The target is a heavy-metal-associated domain-containing protein from Methanosarcinaceae.

Target sequence: MTEDTIRIEGMACGHCQATVDKAIKSVNGVQDVNVDLENKQATVTYDPATASLDEIKSAVSNAGYTVVE

Starting antibody Fv, with heavy (HC) and light (LC) chains each numbered sequentially: VH: EVQLQQSGPELVKPGASVKISCKASGYTFTNLNINWMKQSPEKSLEWIGEIGSGPIEDTDNQKFKAKATLTVDKSSSTAYMQLKSLTSEDSAVYYCARNSFDYWGQGTSVTVSS VL: DIVLTQSPASLAVSLGQRATISCRASESLLYKNNYGLQWYQQKPGQPPKVLIYAAKLLQSGVPARFSGSGSGTDFSLNIHPVEEDDIAMYFCQQDYDDVLTFGGGTKLEIK

Structure prediction before any mutation:
């Protein structure tokens, strides 16, 4: 299991936490997600053999948020 | 800078239809997720629905199911809302906003008059 | 649908004083550790502008004299000190439910 933190712009709503959480959890291999609205980031625990950070970032982008590199 | 540019004001007769556009620019997105709101002169804002093509399911206000149709043209980064069978109760300012509601379009006034 | 009841409908406050606007929800808005409640400012001829999100978090670029508080079903927007630029309508909005709803609005004036 690997843990990475993704910085996300555009999370300016209470629902944003739920939306980003659901988007990231939809990626196969993701075990846990913690969305921090105040610090504009998400911490993701995932199996690197099954999921990649690029797939997780794409899920966030597909949900309409901007991932900051 | 993020911009949501809406189409201009509409003056229409009862029974007609209008199609309002909302063009997004100035930010990075894979899918265009746009919310639509109605603001009548004497009422607070009402949410109509959200359109998007990502993994998140769209949820619409059933009050507007027979009234509004939401679509997206990804190639032009433009969201559309069509309002049909217009009555005077549909006269309002309509807004688009992106999914976090941090940026809104300037509003489109629709006036239904005989 | 979740009903949001704002009070008062209008409020007149002296410059430099505190304005407090209330929003009461018909159901709890708690999602994990955050509340699905936003506060917006709307000036004539303009779209709403988000001030506070998740009940207590200040939006980037919004002055610190705006603050949000509350929990469960009872929420407040505080403005202290009130400035002339604060003359506007204020709305609460919930995004806890699948169907988003707004409060009826509060008009703030300077007396």
């Amino acid at each position: 299991m690997t843990e990475d933190t993704i910085r996300i712009e555009g999370m300016a709503c209470g629902h944003c936490q739920a939306t980003v959480d659901k988007a990231i959890k939809s990626v196969n291999g993701v075990q846990d997600v913690n969305v921090d609205l105040e610090n504009k980031q998400a911490t993701v625990t995932y199996d690197p053999a099954t999921a990649s950070l690029d797939e997780i970032k794409s899920a966030v982008s597909n949900a309409g948020y901007t991932v900051v590199e | 800078e993020v911009q949501l540019q809406q189409s201009g004001p509409e003056l229409v007769k009862p029974g007609a239809s209008v199609k309002i556009s909302c063009k997004a620019s100035g930010y990075t997105f894979t899918n265009l997720n746009i919310n639509w709101m109605k603001q009548s002169p004497e009422k607070s804002l009402e949410w109509i629905g959200e359109i998007g093509s990502g993994p998140i399911e769209d949820t619409d206000n059933q009050k507007f199911k027979a009234k509004a149709t939401l679509t997206v043209d990804k190639s032009s980064s433009t969201a559309y809302m069509q309002l049909k069978s217009l009555t005077s109760e549909d006269s309002a300012v309509y807004y688009c906003a992106r999914n976090s509601f941090d940026y809104w379009g300037q509003g489109t006034s629709v006036t239904v008059s005989s | 649908d979740i009903v949001l009841t704002q009070s008062p409908a209008s409020l007149a406050v002296s410059l430099g004083q505190r304005a407090t606007i209330s929003c009461r929800a018909s159901e709890s808005l708690l999602y994990k550790n955050n509340y699905g409640l936003q506060w917006y400012q709307q000036k004539p001829g303009q779209p709403p502008k988000v001030l506070i999100y998740a009940a207590k978090l200040l939006q980037s670029g919004v002055p610190a004299r705006f603050s949000g508080s509350g929990s469960g079903t009872d929420f407040s927007l505080n403005i202290h000190p009130v400035e002339e630029d604060d003359i506007a309508m204020y709305f609460c909005q919930q995004d806890y439910d699948d169907v988003l709803t707004f409060g009826g609005g509060t008009k703030l004036e300077i007396k």

Every structure and outcome here is a computed prediction, with no laboratory measurement behind it.

LC Ala54 only grazes the target's Gly14 and Leu37. How does LC Ala54→Glu change affinity? Predicted affinity falls sharply, and no reliable binding mode emerges. There may be too little room for a larger, charged side chain.

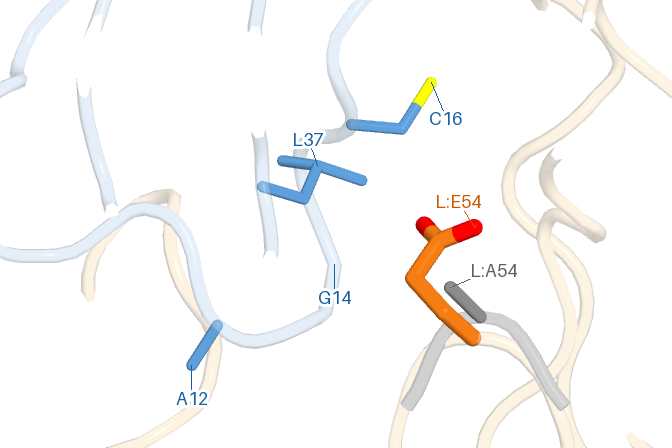
LC Ala54→Glu, with the old side chain gray, the new one orange, and target residues including Gly14 and Leu37 blue. Only one of the repeated predictions is pictured each time, with dashes for its possible hydrogen bonds; the description keeps to bonds found in a majority of the models.

HC Asp58 has no stable contact with the target. What is the expected affinity change for HC Asp58→Arg? An increase, and this variant becomes the parent, the design that further mutations build on. Arginine rests against target His15, while HC Asn99 loses contact with target Tyr65. Either the new packing or the change in charge could be responsible.

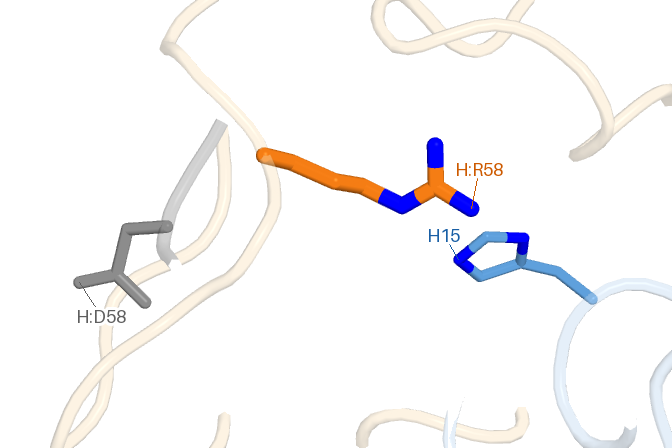
HC Asp58→Arg beside target His15.

HC Asn99 hydrogen-bonds to the target's Ala63 backbone, and LC Tyr35 brushes its Gly14. LC Tyr53 lies against target Ala12 and Cys13 and hydrogen-bonds to Lys40 and the Leu37 backbone. Does HC Asn99→Asp/LC Tyr35→Glu/LC Tyr53→Leu sacrifice binding strength? Yes, a large loss is predicted, with no convincing complex. Leucine cannot keep tyrosine's hydrogen bonds, though the added negative charges may also hurt.

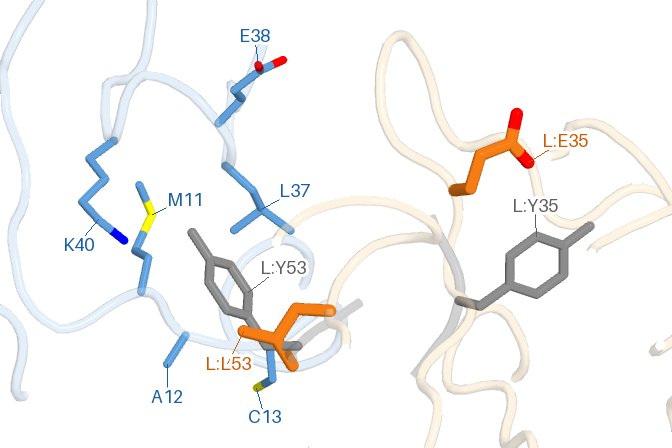
LC Tyr53→Leu/LC Tyr35→Glu with target Ala12, Cys13, Leu37 and Lys40.

HC Thr28 bonds through its backbone to target Thr66, while HC Thr30 touches target Asn62 and hydrogen-bonds to Ser61. If we introduce HC Thr28→Ala/HC Thr30→His, should the binder improve? No, expect no meaningful change, so the parent stays. Alanine keeps the backbone bond, and histidine keeps the packing without the Ser61 bond. Neither threonine side chain seems essential.

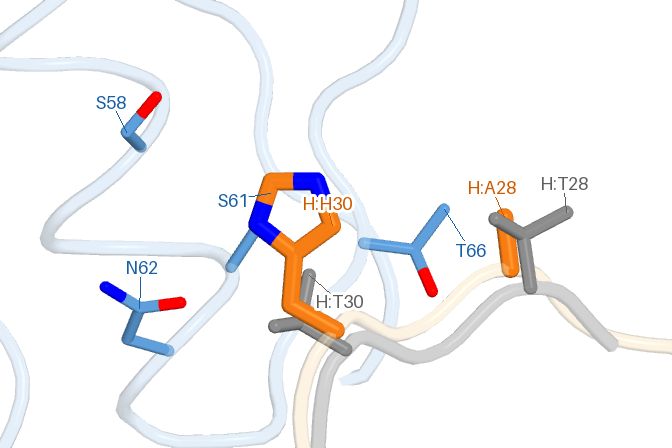
HC Thr28→Ala/HC Thr30→His near target Ser61, Asn62 and Thr66.

HC Glu57 hydrogen-bonds to target His15 and Thr19, HC Arg58 touches that histidine, and LC Leu57 meets target Leu37 and Glu38. How does HC Glu57→Ser/HC Arg58→Asp/LC Leu57→Lys change affinity? It is predicted to drop steeply, and the antibody cannot be placed with confidence. Undoing the helpful arginine probably contributes, but the three effects cannot be separated.

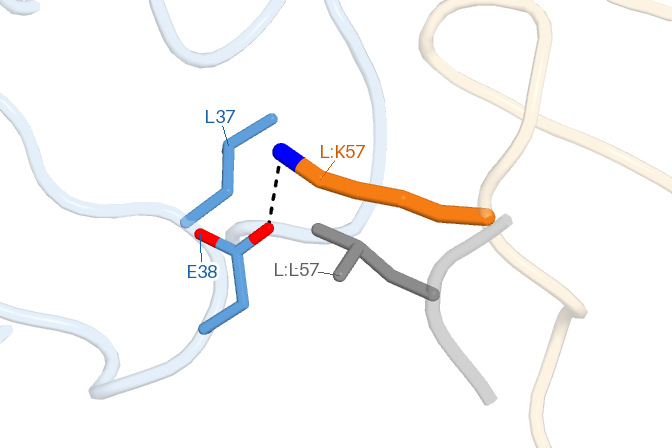
LC Leu57→Lys beside target Leu37 and Glu38.

LC Asn34 contacts target Gln17 and Leu37, LC Tyr53 bonds to target Leu37 and Lys40, and LC Asp95 bonds to the target backbone at Gly14 and His15. What affinity change is expected for LC Asn34→Gln/LC Tyr53→Phe/LC Asp95→Val? A large decrease. Glutamine preserves its contacts, but phenylalanine retains only target Ala12. Valine lies along target Cys13 to His15, with just a backbone-to-backbone bond to His15. Losing the hydroxyl and carboxylate is a plausible cause.

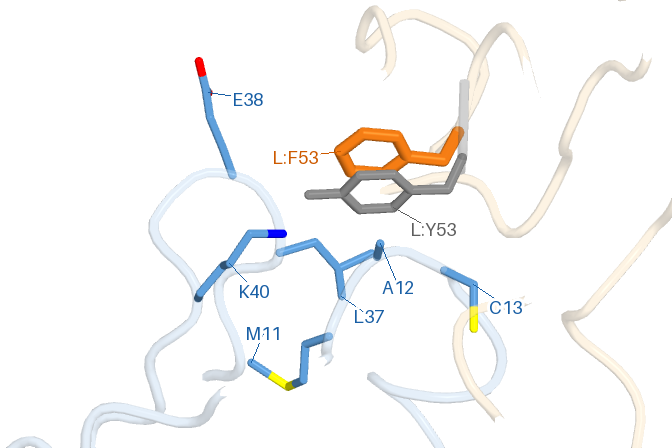
LC Tyr53→Phe among target Ala12, Cys13, Leu37 and Lys40.

HC Asn33 scarcely reaches target Ala63 and Gly64, LC Tyr35 skims target Gly14, and LC Leu57 sits against target Leu37 and Glu38. Does HC Asn33→Arg/LC Tyr35→Phe/LC Leu57→Tyr sacrifice binding strength? No, predicted strength improves, and all three mutations enter the parent. Arginine hydrogen-bonds to the target's Ala63 backbone, while both LC positions keep their partners. HC Arg98 also gains a salt bridge to target Glu9. The longer reach at HC 33 may help, though no trial isolates it.

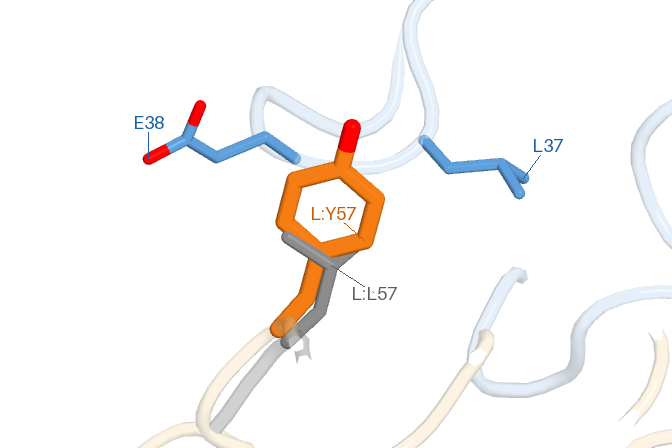
LC Leu57→Tyr beside target Leu37 and Glu38.

HC Glu57 still bonds to target His15 and Thr19, and HC Asn99 now bonds to the target's Gly64 backbone. If we introduce HC Glu57→Arg/HC Asn99→Ile, should the binder improve? Yes, improvement is expected, and this becomes the parent. Arginine finds no lasting partner, but isoleucine packs against target Tyr65, and HC Ile56 now meets target Ala63. Added hydrophobic contact may outweigh the lost hydrogen bonds, and the charge reversal could also matter.

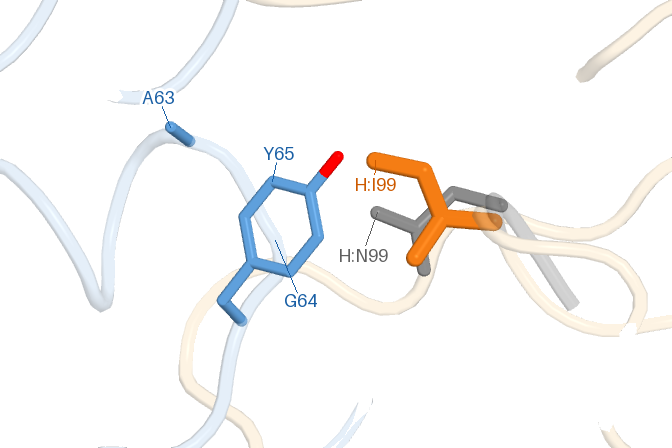
HC Asn99→Ile with target Ala63, Gly64 and Tyr65.

HC Asp102 touches target Ala12 and sits near Glu9, another negative charge. How does HC Asp102→Trp change affinity? It greatly lowers computed affinity. Tryptophan hardly contacts Ala12, and HC Thr28 loses its bond to target Thr66. The bulky ring probably disturbs the fit enough to outweigh any relief from repulsion.

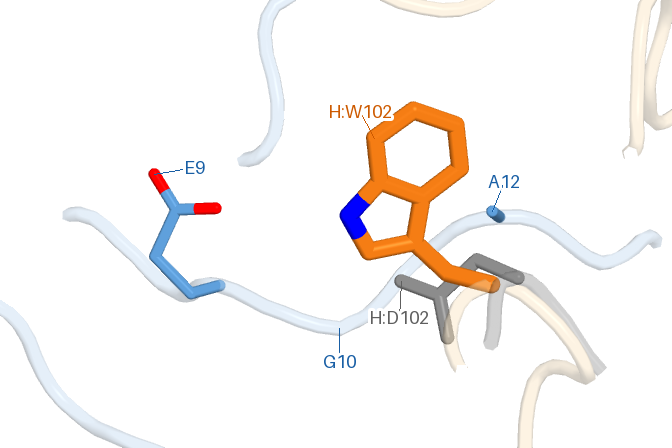
HC Asp102→Trp near target Glu9, Gly10 and Ala12.

HC Ser100 hydrogen-bonds to the target's Gly10 backbone and nestles against Ala12 and Cys13, which LC Tyr53 also touches. What is the expected affinity change for HC Ser100→Lys/LC Tyr53→His? A steep decrease, with no dependable bound structure. Lysine may crowd this loop, and histidine is probably too short to reproduce tyrosine's bonds.

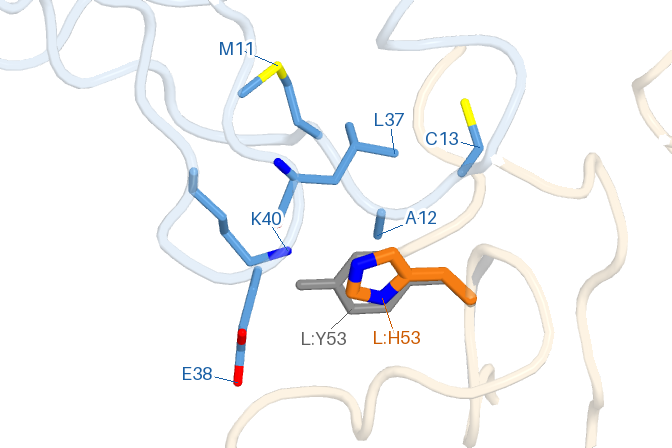
LC Tyr53→His, overlaid on the parent's pose, with target Ala12, Cys13, Leu37 and Lys40.

Does HC Ser100→Val alone, replacing the serine that bonds to target Gly10, sacrifice binding strength? Yes, modelled strength falls heavily. Valine touches target Gly10, Ala12, Cys13 and Cys16, but the hydrogen bond disappears, as does HC Arg98's salt bridge. This spot seems to need a small polar side chain more than extra packing.

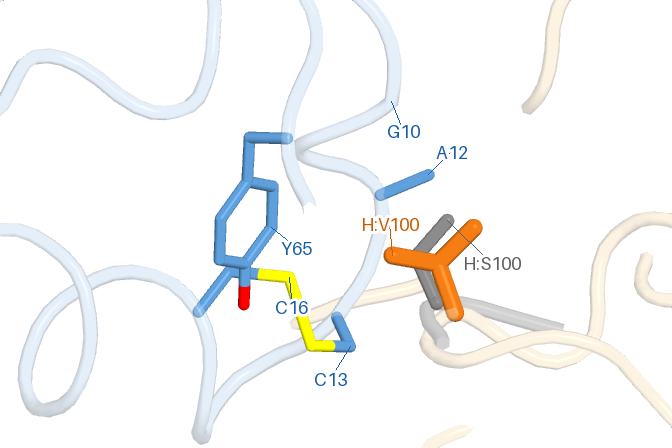
HC Ser100→Val among target Gly10, Ala12, Cys13 and Cys16.

HC Asn31 bonds to the target backbone at Asn62, as HC Ser100 does at Gly10 and LC Tyr53 at Leu37. If we introduce HC Asn31→Ser/HC Ser100→Thr/LC Tyr53→Leu, should the binder improve? No, expect a severe decline, with no trustworthy binding mode. The missing tyrosine is again a suspect, so this trial cannot show whether threonine could stand in for serine.

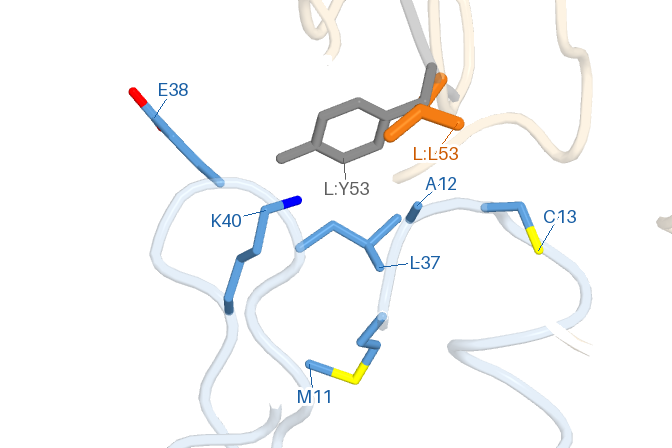
LC Tyr53→Leu with target Ala12, Cys13, Leu37 and Lys40.

HC Tyr27 lightly touches target Thr66, and LC Tyr57 rests on target Leu37 and Glu38. How does HC Tyr27→Lys/LC Tyr57→Trp change affinity? It is predicted to lower it. Tryptophan keeps the same partners, and lysine only grazes target Glu9 and Thr66. HC Thr28, Ile56 and Arg58 lose contacts, suggesting a less favorable seating of the heavy chain.

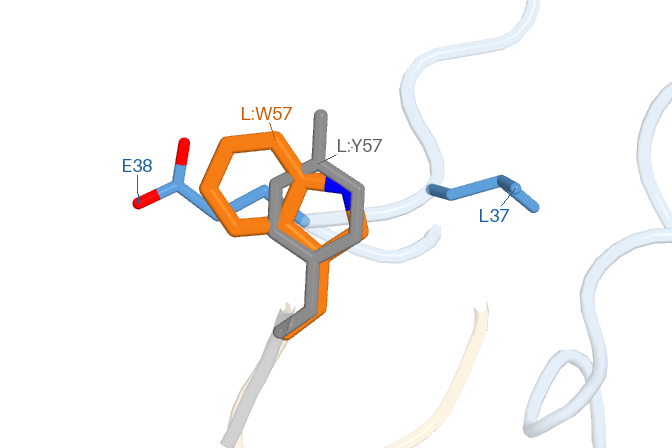
LC Tyr57→Trp beside target Leu37 and Glu38.

HC Ile56 meets target Ala63, LC Tyr31 covers target Gln17 and Ala18, and LC Asp95 hydrogen-bonds to target His15. What affinity change is expected for HC Ile56→Tyr/LC Tyr31→Gln/LC Asp95→Phe? A large decrease, leaving the bound arrangement uncertain. Phenylalanine cannot replace aspartate's side-chain bond to the target backbone, although the other mutations may share the blame.

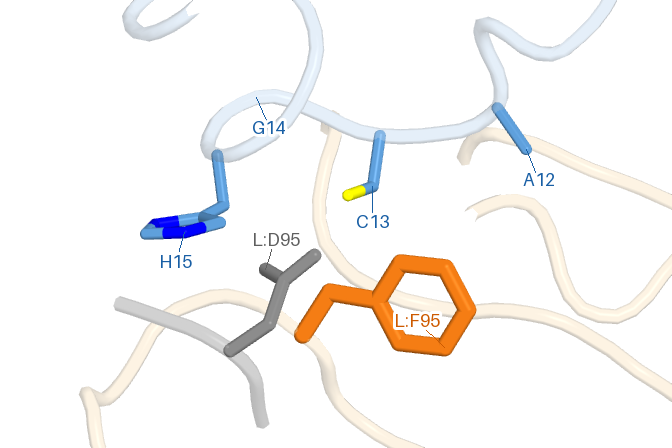
LC Asp95→Phe near target Cys13, Gly14 and His15.

HC Arg58 leans on target His15, and HC Arg98 pairs with target Glu9. Does HC Arg58→Lys/HC Arg98→Ile sacrifice binding strength? No, predicted strength is roughly preserved, and the parent stays. Neither new residue holds a stable contact, while HC Tyr27 gains a hydrogen bond to target Thr66. The arginine contacts appear replaceable. Since lysine is also positive, the earlier gain at HC 58 may owe more to charge than to packing.

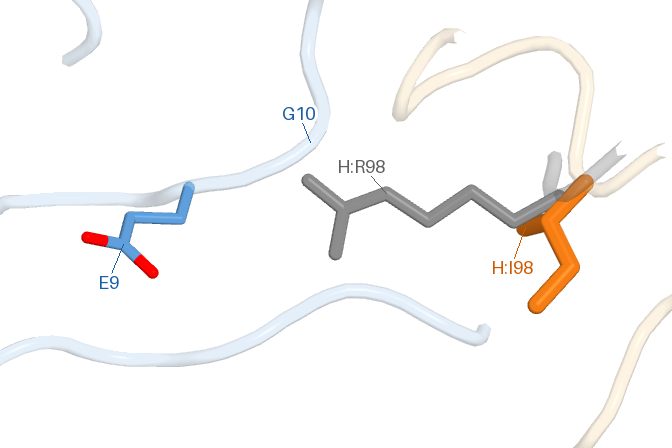
HC Arg98→Ile near target Glu9 and Gly10.

The best design comes from the eighth trial and carries HC Asn33→Arg/HC Glu57→Arg/HC Asp58→Arg/HC Asn99→Ile/LC Tyr35→Phe/LC Leu57→Tyr. It is predicted to bind far better than the starting antibody, with a confidently modelled interface.

Final sequence: VH: EVQLQQSGPELVKPGASVKISCKASGYTFTNLRINWMKQSPEKSLEWIGEIGSGPIRRTDNQKFKAKATLTVDKSSSTAYMQLKSLTSEDSAVYYCARISFDYWGQGTSVTVSS VL: DIVLTQSPASLAVSLGQRATISCRASESLLYKNNFGLQWYQQKPGQPPKVLIYAAKYLQSGVPARFSGSGSGTDFSLNIHPVEEDDIAMYFCQQDYDDVLTFGGGTKLEIK

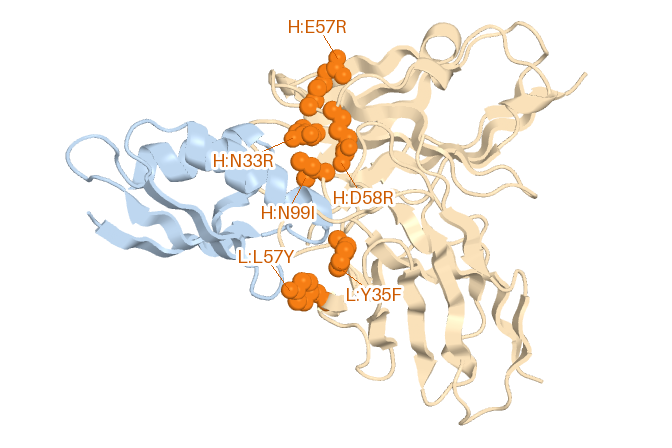
The final complex, with the target pale blue, the binder pale orange, and side chains that differ from the start as orange spheres.

The predictions favor a binder that hydrogen-bonds to the target's backbone between Gly10 and His15. Keep the small polar serine at HC 100 and, probably, aspartate at LC 95. Framework LC Tyr53 also looks central, offering a ring to target Ala12 and Cys13 and a hydroxyl to Leu37 and Lys40. The evidence for both LC positions comes only from combined mutations.

Around this core, the favored combination has HC Arg33 reaching the target's Ala63 backbone, hydrophobic HC Ile99 against its Tyr65, LC Tyr57 over its Leu37 and Glu38, and basic rather than acidic residues at HC 57 and 58. HC 28, 30 and 98 appear more forgiving. The predictions argue against glutamate at LC 54, a bulky ring at HC 102, and trading the core's hydrogen bonds for nonpolar packing.